The target is UPF0223 protein GCM10011409_45790, from Bacillota.

Target sequence: MNYHYPIDETWSKEEIVDVVNFFTMIERAYEKNAKSNDIMLAYKRFKQIVPSKSEEKKLFSDFEKASGYSSYHVVKQAKENDRLIRMKKSSS

Starting nanobody, numbered sequentially along the chain: EVQLVESGGGLVQPGRSLTLSCAASGFTVSDYMNGWYRQAPGKQRELVAAIVNGVTLYADSVKGRFTISRDNAKNSIYLQMNSLRPEDTALYYCAASPYVNSEGYWGQGTQVTVSS

The two are predicted to dock like this:
Amino acid sequence: MNYHYPIDETWSKEEIVDVVNFFTMIERAYEKNAKSNDIMLAYKRFKQIVPSKSEEKKLFSDFEKASGYSSYHVVKQAKENDRLIRMKKSSS
Amino acid sequence: EVQLVESGGGLVQPGRSLTLSCAASGFTVSDYMNGWYRQAPGKQRELVAAIVNGVTLYADSVKGRFTISRDNAKNSIYLQMNSLRPEDTALYYCAASPYVNSEGYWGQGTQVTVSS
Repeated sequence: MNYHYPIDETWSKEEIVDVVNFFTMIERAYEKNAKSNDIMLAYKRFKQIVPSKSEEKKLFSDFEKASGYSSYHVVKQAKENDRLIRMKKSSS
Repeated sequence: EVQLVESGGGLVQPGRSLTLSCAASGFTVSDYMNGWYRQAPGKQRELVAAIVNGVTLYADSVKGRFTISRDNAKNSIYLQMNSLRPEDTALYYCAASPYVNSEGYWGQGTQVTVSS
């Protein structure tokens, strides 16, 4: 856990905490597991804060550069699975 | 069997301190964002402090006076309240949730009354 979460300092403090929590759930999906419902609730909130798809892609890219974890794939899995999400590490 | 139980509330004079505690059972607090909220009579519930993965947030009205902390070994969340003011009087709740004010696990509340 030696990486920074991507944040926008123009967000309110509440928005920053909610976005950080979203990314900690991405992290947990790779490192342990996370409930699909919790991920989807956090993602719903994330989209309220970051409605722009281009900004979302930038934040996901920044987090993947820092952590190695794909937020896109975690959210996709959570949409398709209604239980626990545990990601395989990339074979790269 | 999932439960959050607040304690440590009471009646105190302005300028004094209190420590609120919140003990969780049936789930792990560190799997969620943890927060302290308060609700005064006739007002909406407001976030006081939140903690997630080492990142903390405080309401402007309590910044510099209140400190949220977490003890993972005890599965507990704390709120240190210093320099208490009459306007801090409220029912204080702890919660563990996926985002601020979301559904999740909520305690029953502990009353804090600041009066001279």

All structures and effects described here are predictions from a structural model, plausible but untested by experiment.

## Variant 1: D31→W + Y99→R

The binder mutations D31→W + Y99→R were expected to reduce affinity relative to the starting design, the first baseline. D31, in CDR1, had formed salt bridges with target R28 and K32, while Y99, in CDR3, lay against target D18, L41 and R45. The variant could not be placed reliably on the target. Tryptophan removed a complementary charge and arginine brought a like charge toward R45, so either could have been responsible.

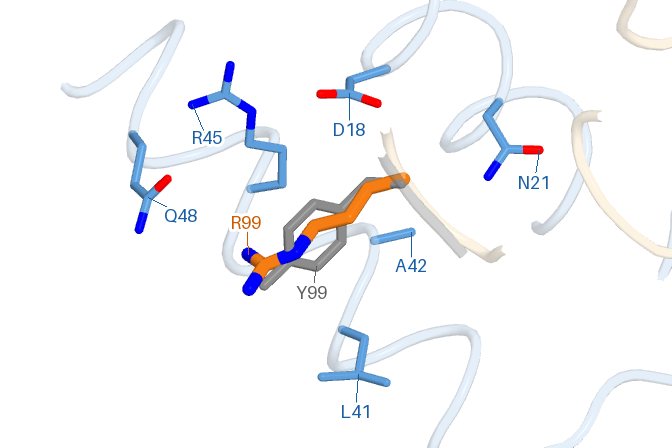
Y99→R near target D18, L41 and R45, with the old side chain gray, the new one orange and target residues blue. Throughout, dashed lines are the polar contacts of just the one model drawn; only those that persist from model to model count as bonds in the text.

## Variant 2: S97→F

S97→F gave a large predicted loss. This CDR3 serine had only grazed target N21, yet with phenylalanine no dependable binding pose emerged. So faint a contact hardly explains the result; more likely, the ring lacked room and disturbed the loop.

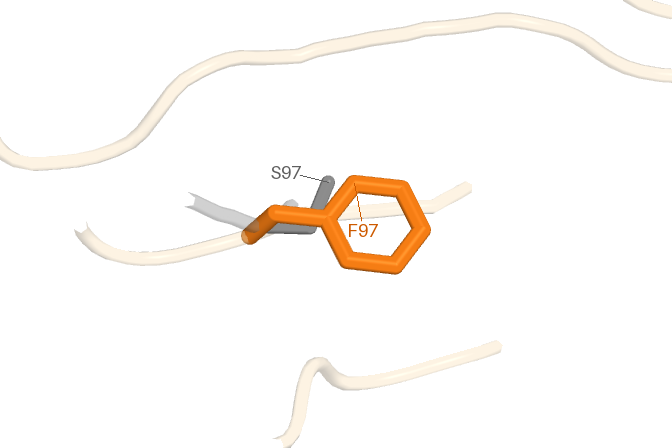
S97→F laid onto the baseline pose, with no target residue close enough to draw.

## Variant 3: P98→S

Predicted binding was much weaker with P98→S. The proline had rested against target D38 and L41, with its backbone hydrogen-bonded to target N21. Serine can make the same backbone bond, but the variant's placement was uncertain. The proline ring probably supplied both nonpolar surface and a restraint on the shape of CDR3.

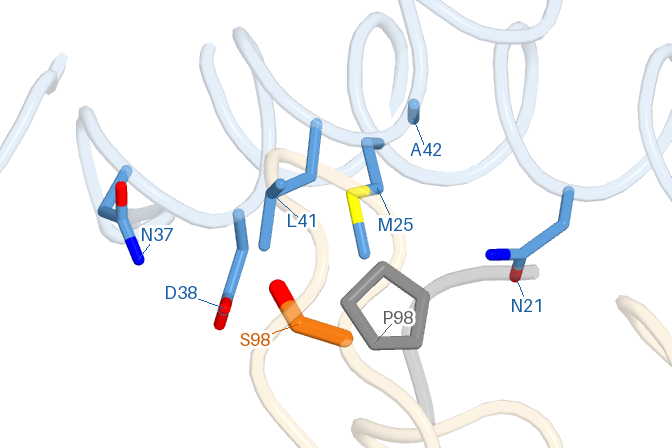
P98→S laid onto the baseline pose, near target N21, M25, D38 and L41.

## Variant 4: N53→V + N101→L

N53→V + N101→L made a poorer predicted binder. In CDR2, N53 had hydrogen-bonded to target Y5 and leaned on target T24, whereas N101 in CDR3 only brushed target E14. Both replacements removed polar amides, but with no trustworthy complex and both changed together, the loss could not be assigned to either.

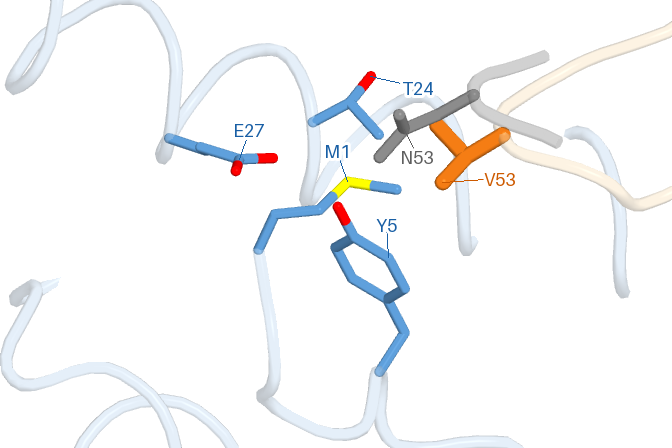
N53→V beside target Y5, T24 and E27.

## Variant 5: Y32→F

Y32→F was computed to be unfavorable. The CDR1 tyrosine had both contacted and hydrogen-bonded to target D38, and the variant had no well-defined pose. Phenylalanine keeps the ring and lacks only the hydroxyl, which suggests that donating a hydrogen bond to the target carboxylate mattered.

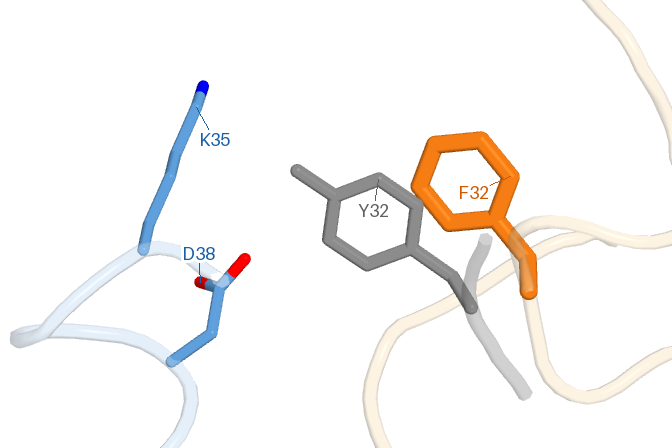
Y32→F next to target K35 and D38.

## Variant 6: S97→G

S97→G left predicted binding about the same, and the baseline stood. Glycine made no persistent target contact. Elsewhere, binder L47 gained contact with target K13 and a backbone hydrogen bond to target E14, and binder K63 was no longer near the like-charged K13. Against that, binder V55 and V100 lost contact with target V20 and E14, respectively. Taken with the phenylalanine result, this suggests that small size mattered more at position 97 than the hydroxyl.

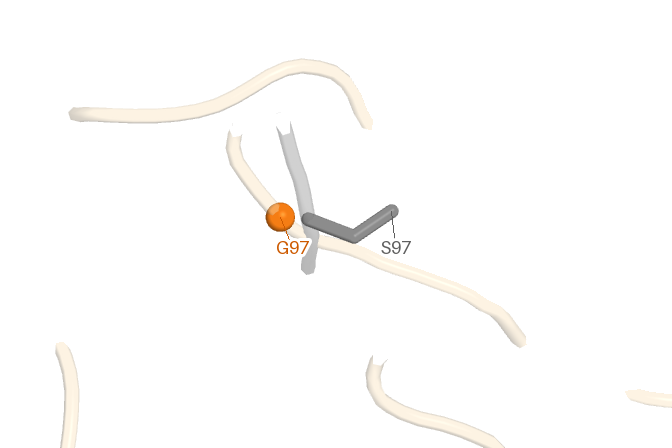
S97→G, with no target residue near enough to show.

## Variant 7: Y99→M

Y99→M led to a predicted loss. The tyrosine had spanned target D18, L41 and R45, and no reliable arrangement was found with methionine. A flexible, nonpolar chain could suit the leucine, but a flat ring with a polar tip probably fits this partly charged patch better.

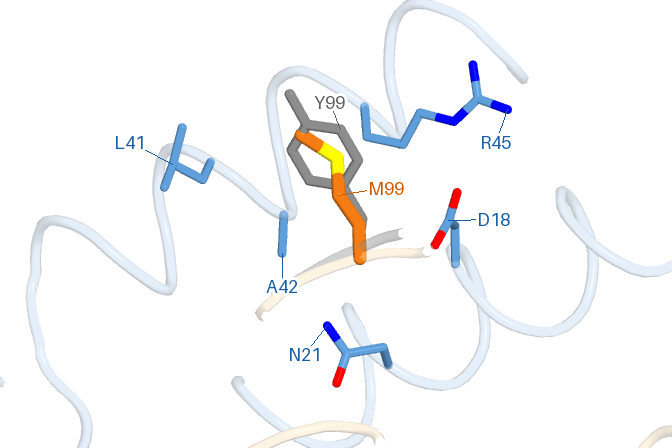
Y99→M among target D18, L41 and R45.

## Variant 8: L57→Y

L57→Y was computed to be roughly neutral and was not kept. The CDR2 leucine had sat against target K13, E14 and V17, whereas tyrosine only skimmed K13 and V17. Binder K63 also ceased to lie near the positive charge of K13. Since looser contact cost nothing evident, the leucine may have been contributing little.

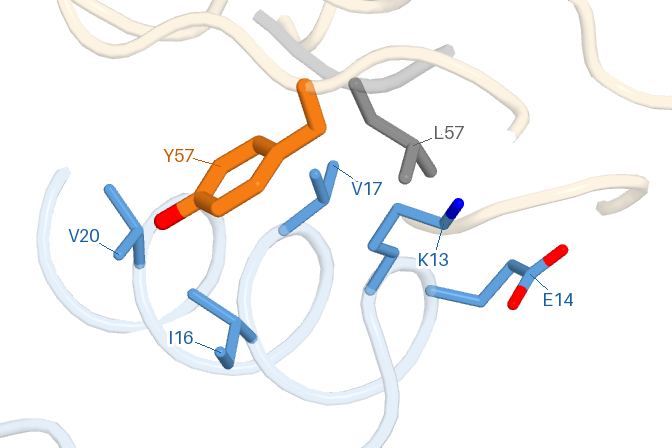
L57→Y near target K13, E14 and V17.

## Variant 9: V52→N + L57→E

V52→N + L57→E was expected to reduce affinity sharply. V52 had nestled against target V20 and N21, and L57 against target K13, E14 and V17; the variant's own contacts could not be established. Putting polar groups over the target's valines, or an acid beside E14, could have been costly, though the pair did not separate these effects.

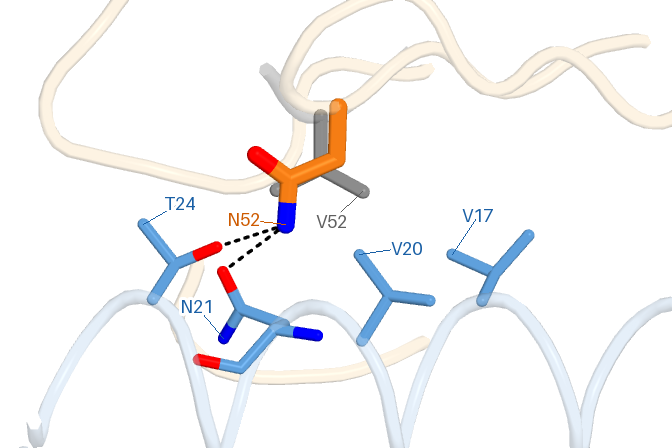
V52→N facing target V17, V20, N21 and T24.

## Variant 10: V100→I

V100→I was expected to enhance affinity and became the new baseline. Like valine, isoleucine lay against target E14 and D18 and made a backbone hydrogen bond to D18. Binder P98 gained contact with target M25, while binder V55 lost its contact with target V20. Isoleucine adds a carbon while remaining branched next to the backbone, so it may have preserved the shape of CDR3 while seating it more snugly.

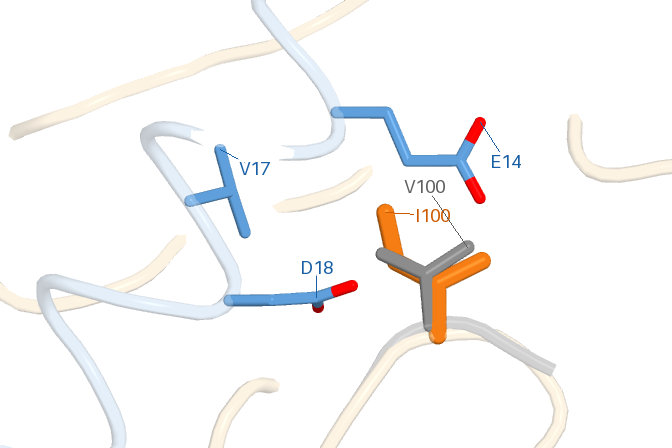
V100→I against target E14, V17 and D18.

## Variant 11: V52→A + N53→A

V52→A + N53→A gave a predicted gain, and both mutations joined I100 in the baseline. V52 had pressed against target V17, V20 and N21, which alanine only just reached. At position 53, alanine stayed in contact with target Y5 but gave up the hydrogen bond to it and the contact with target T24.

These thinner contacts do not explain the gain. Smaller side chains may have let CDR2 settle with less strain, but neither mutation was tested alone.

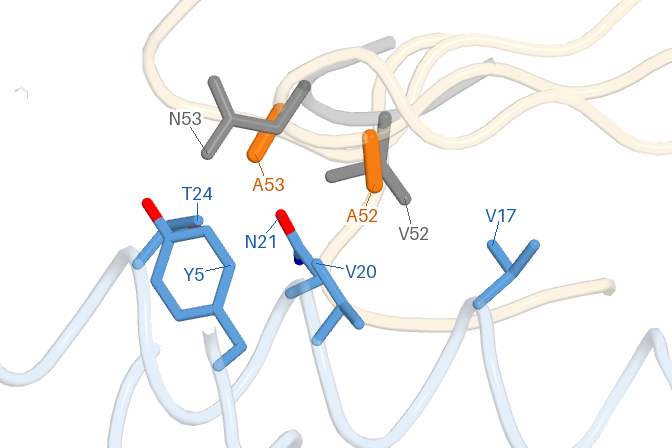
V52→A + N53→A beside target Y5, V17, V20, N21 and T24.

## Variant 12: M33→N + E103→F

M33→N + E103→F produced a far poorer predicted binder. M33, in CDR1, had covered target V17 and N21, with a backbone hydrogen bond to N21, and E103, in CDR3, had met target L41. No credible complex was obtained. Shorter, polar asparagine may have left V17 poorly covered, although the new ring at position 103 could also have been disruptive.

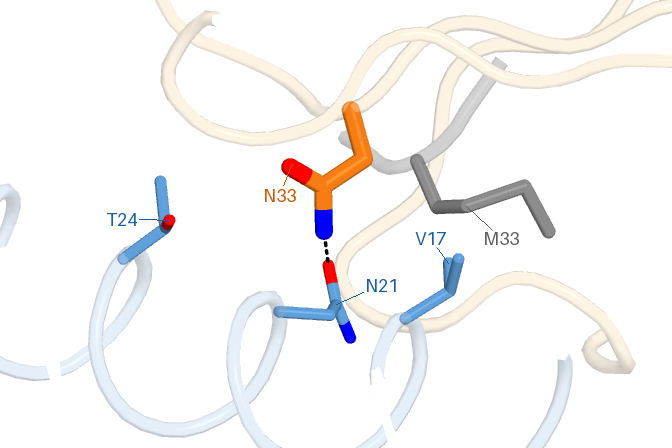
M33→N near target V17, N21 and T24.

## Variant 13: I100→K

I100→K was computed to be strongly unfavorable. Isoleucine had fitted against target E14, V17 and D18, its backbone bonded to D18. Lysine might seem a natural partner for those acids, yet it yielded no settled pose. The site apparently favored compact, nonpolar bulk over a long chain of complementary charge.

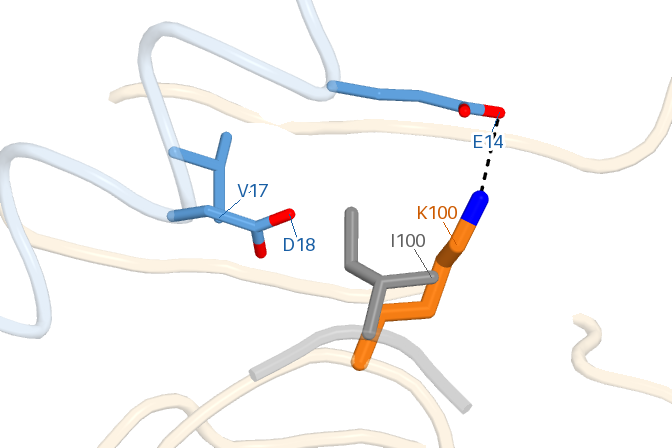
I100→K alongside target E14, V17 and D18.

## Variant 14: Y99→K

With Y99→K, predicted binding was far weaker. The ring that had lain across target D18, L41 and R45 was gone, and the binder's position became uncertain. Lysine could in principle pair with D18, but it offers less surface to L41 and may be repelled by R45. As with methionine, a flexible chain seemed a poor substitute for tyrosine.

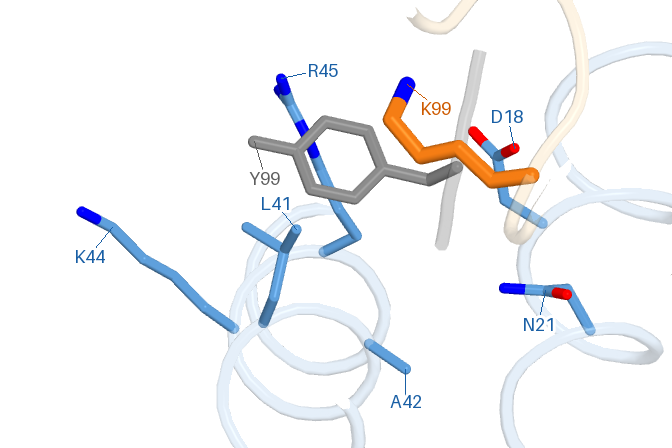
Y99→K among target D18, L41, K44 and R45.

## Variant 15: A50→R + P98→D

A50→R + P98→D brought a large predicted loss. A50, in CDR2, had made only glancing contact with target V17. P98 had been surrounded by target M25, D38, L41 and A42, with its backbone bonded to target N21. The variant could not be positioned with confidence. Aspartate was probably ill suited to a largely nonpolar site that already held an acid, and arginine may have added crowding.

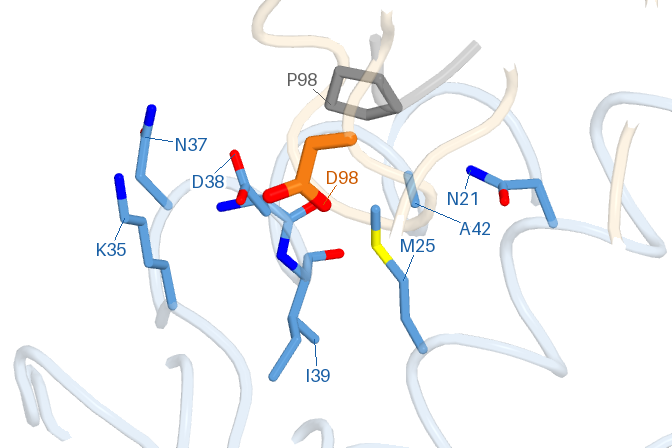
P98→D laid onto the baseline pose, near target N21, M25, D38 and A42.

## Variant 16: D31→T + Y99→E

D31→T + Y99→E was expected to reduce affinity greatly. D31 had made salt bridges to target R28 and K32 and a backbone hydrogen bond to R28, while Y99 contacted target D18, L41 and R45. No reliable pose remained. Threonine cannot form salt bridges, and glutamate replaced the ring with a charge that D18 could repel. Both mutations may have contributed.

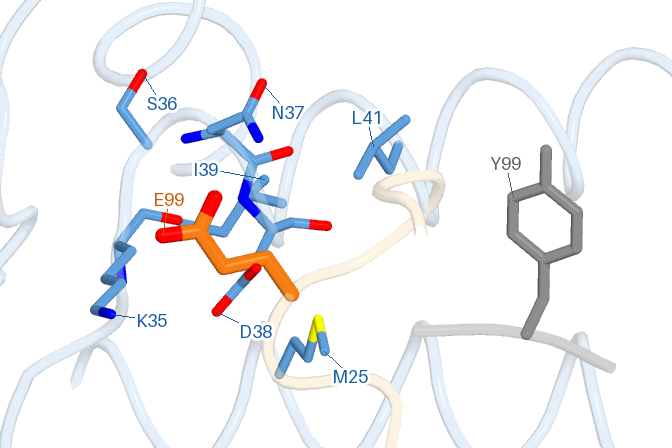
Y99→E laid onto the baseline pose, with target M25, K35, D38 and L41.

## Variant 17: L57→A

L57→A made a better predicted binder and was carried into the baseline. Alanine kept the leucine's contacts with target K13 and E14, and the binder's framework residue L47 gained contact with E14. Trimming the side chain may have let this face of the nanobody approach the target helix more closely, which would also fit the lack of benefit from tyrosine.

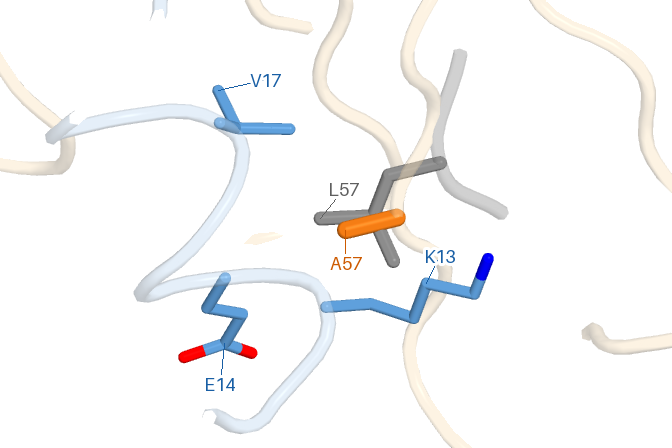
L57→A next to target K13, E14 and V17.

## Variant 18: Y32→D + I100→L

Y32→D + I100→L was computed to be highly unfavorable. Y32 had touched target M25 and D38 and hydrogen-bonded to the latter, while I100 lay on target E14 and D18. The variant's binding geometry was unresolved. Aspartate probably set an acid against D38, and leucine's shifted branch point may have spoiled the fit, but their separate effects remained unknown.

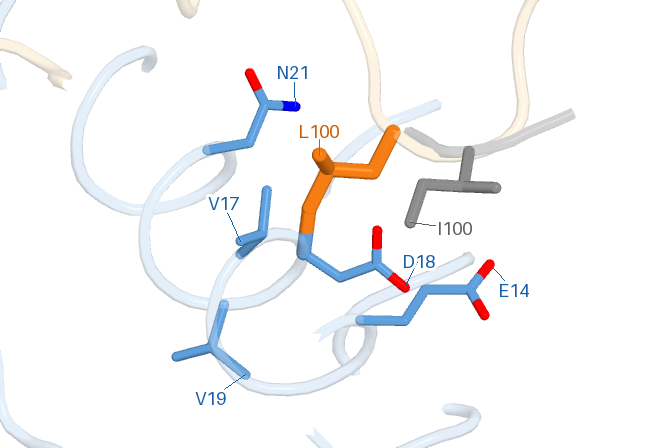
I100→L near target E14, V17, D18 and N21.

## Variant 19: A53→V

A53→V made no appreciable difference to predicted affinity, so alanine stayed. It had only brushed target Y5, V20 and T24, whereas valine made fuller contact with Y5 and T24. Binder V55 and I100 also picked up target V20 and V17, respectively. The added contacts brought no evident benefit, suggesting that position 53 tolerated either small nonpolar residue.

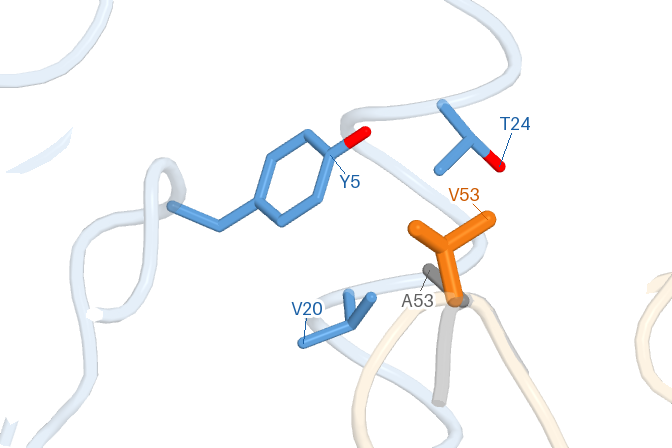
A53→V beside target Y5, V20 and T24.

## The final design and what the target favors

The best design overall was variant 17, carrying V52→A + N53→A + L57→A + V100→I. Its predicted binding was far stronger than that of the start, and its interface was modelled with confidence.

Final sequence: EVQLVESGGGLVQPGRSLTLSCAASGFTVSDYMNGWYRQAPGKQRELVAAIAAGVTAYADSVKGRFTISRDNAKNSIYLQMNSLRPEDTALYYCAASPYINSEGYWGQGTQVTVSS

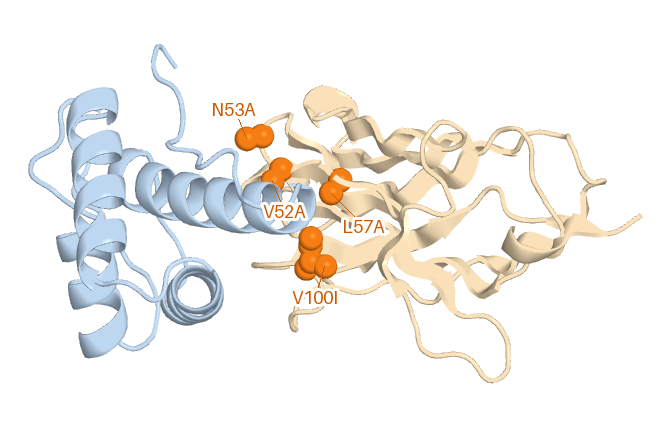
The final complex, with the target pale blue, the binder pale orange and the side chains that differ from the start as orange spheres.

The predictions favor an interface carried by CDR3 and CDR1. In CDR3, they favor proline at 98 against target M25, D38, L41 and A42, tyrosine at 99 across target D18, L41 and R45, and isoleucine at 100 on target E14 and D18. The loop's backbone hydrogen bonds to N21 and D18 persisted in the final design, and position 97 is best kept small.

In CDR1, tyrosine is preferred at 32, probably for its hydrogen bond to target D38. An acid at 31 facing target R28 and methionine at 33 over target V17 and N21 also look worth keeping, though each was changed only alongside another mutation. In CDR2, the predictions favor small nonpolar side chains: alanine at 57, and alanine at 52 together with alanine or valine at 53.

They argue against bulk at 97, loss of the proline at 98 or the hydroxyl at 32, and flexible or charged replacements at 99 and 100, even where an opposite charge on the target lies close by.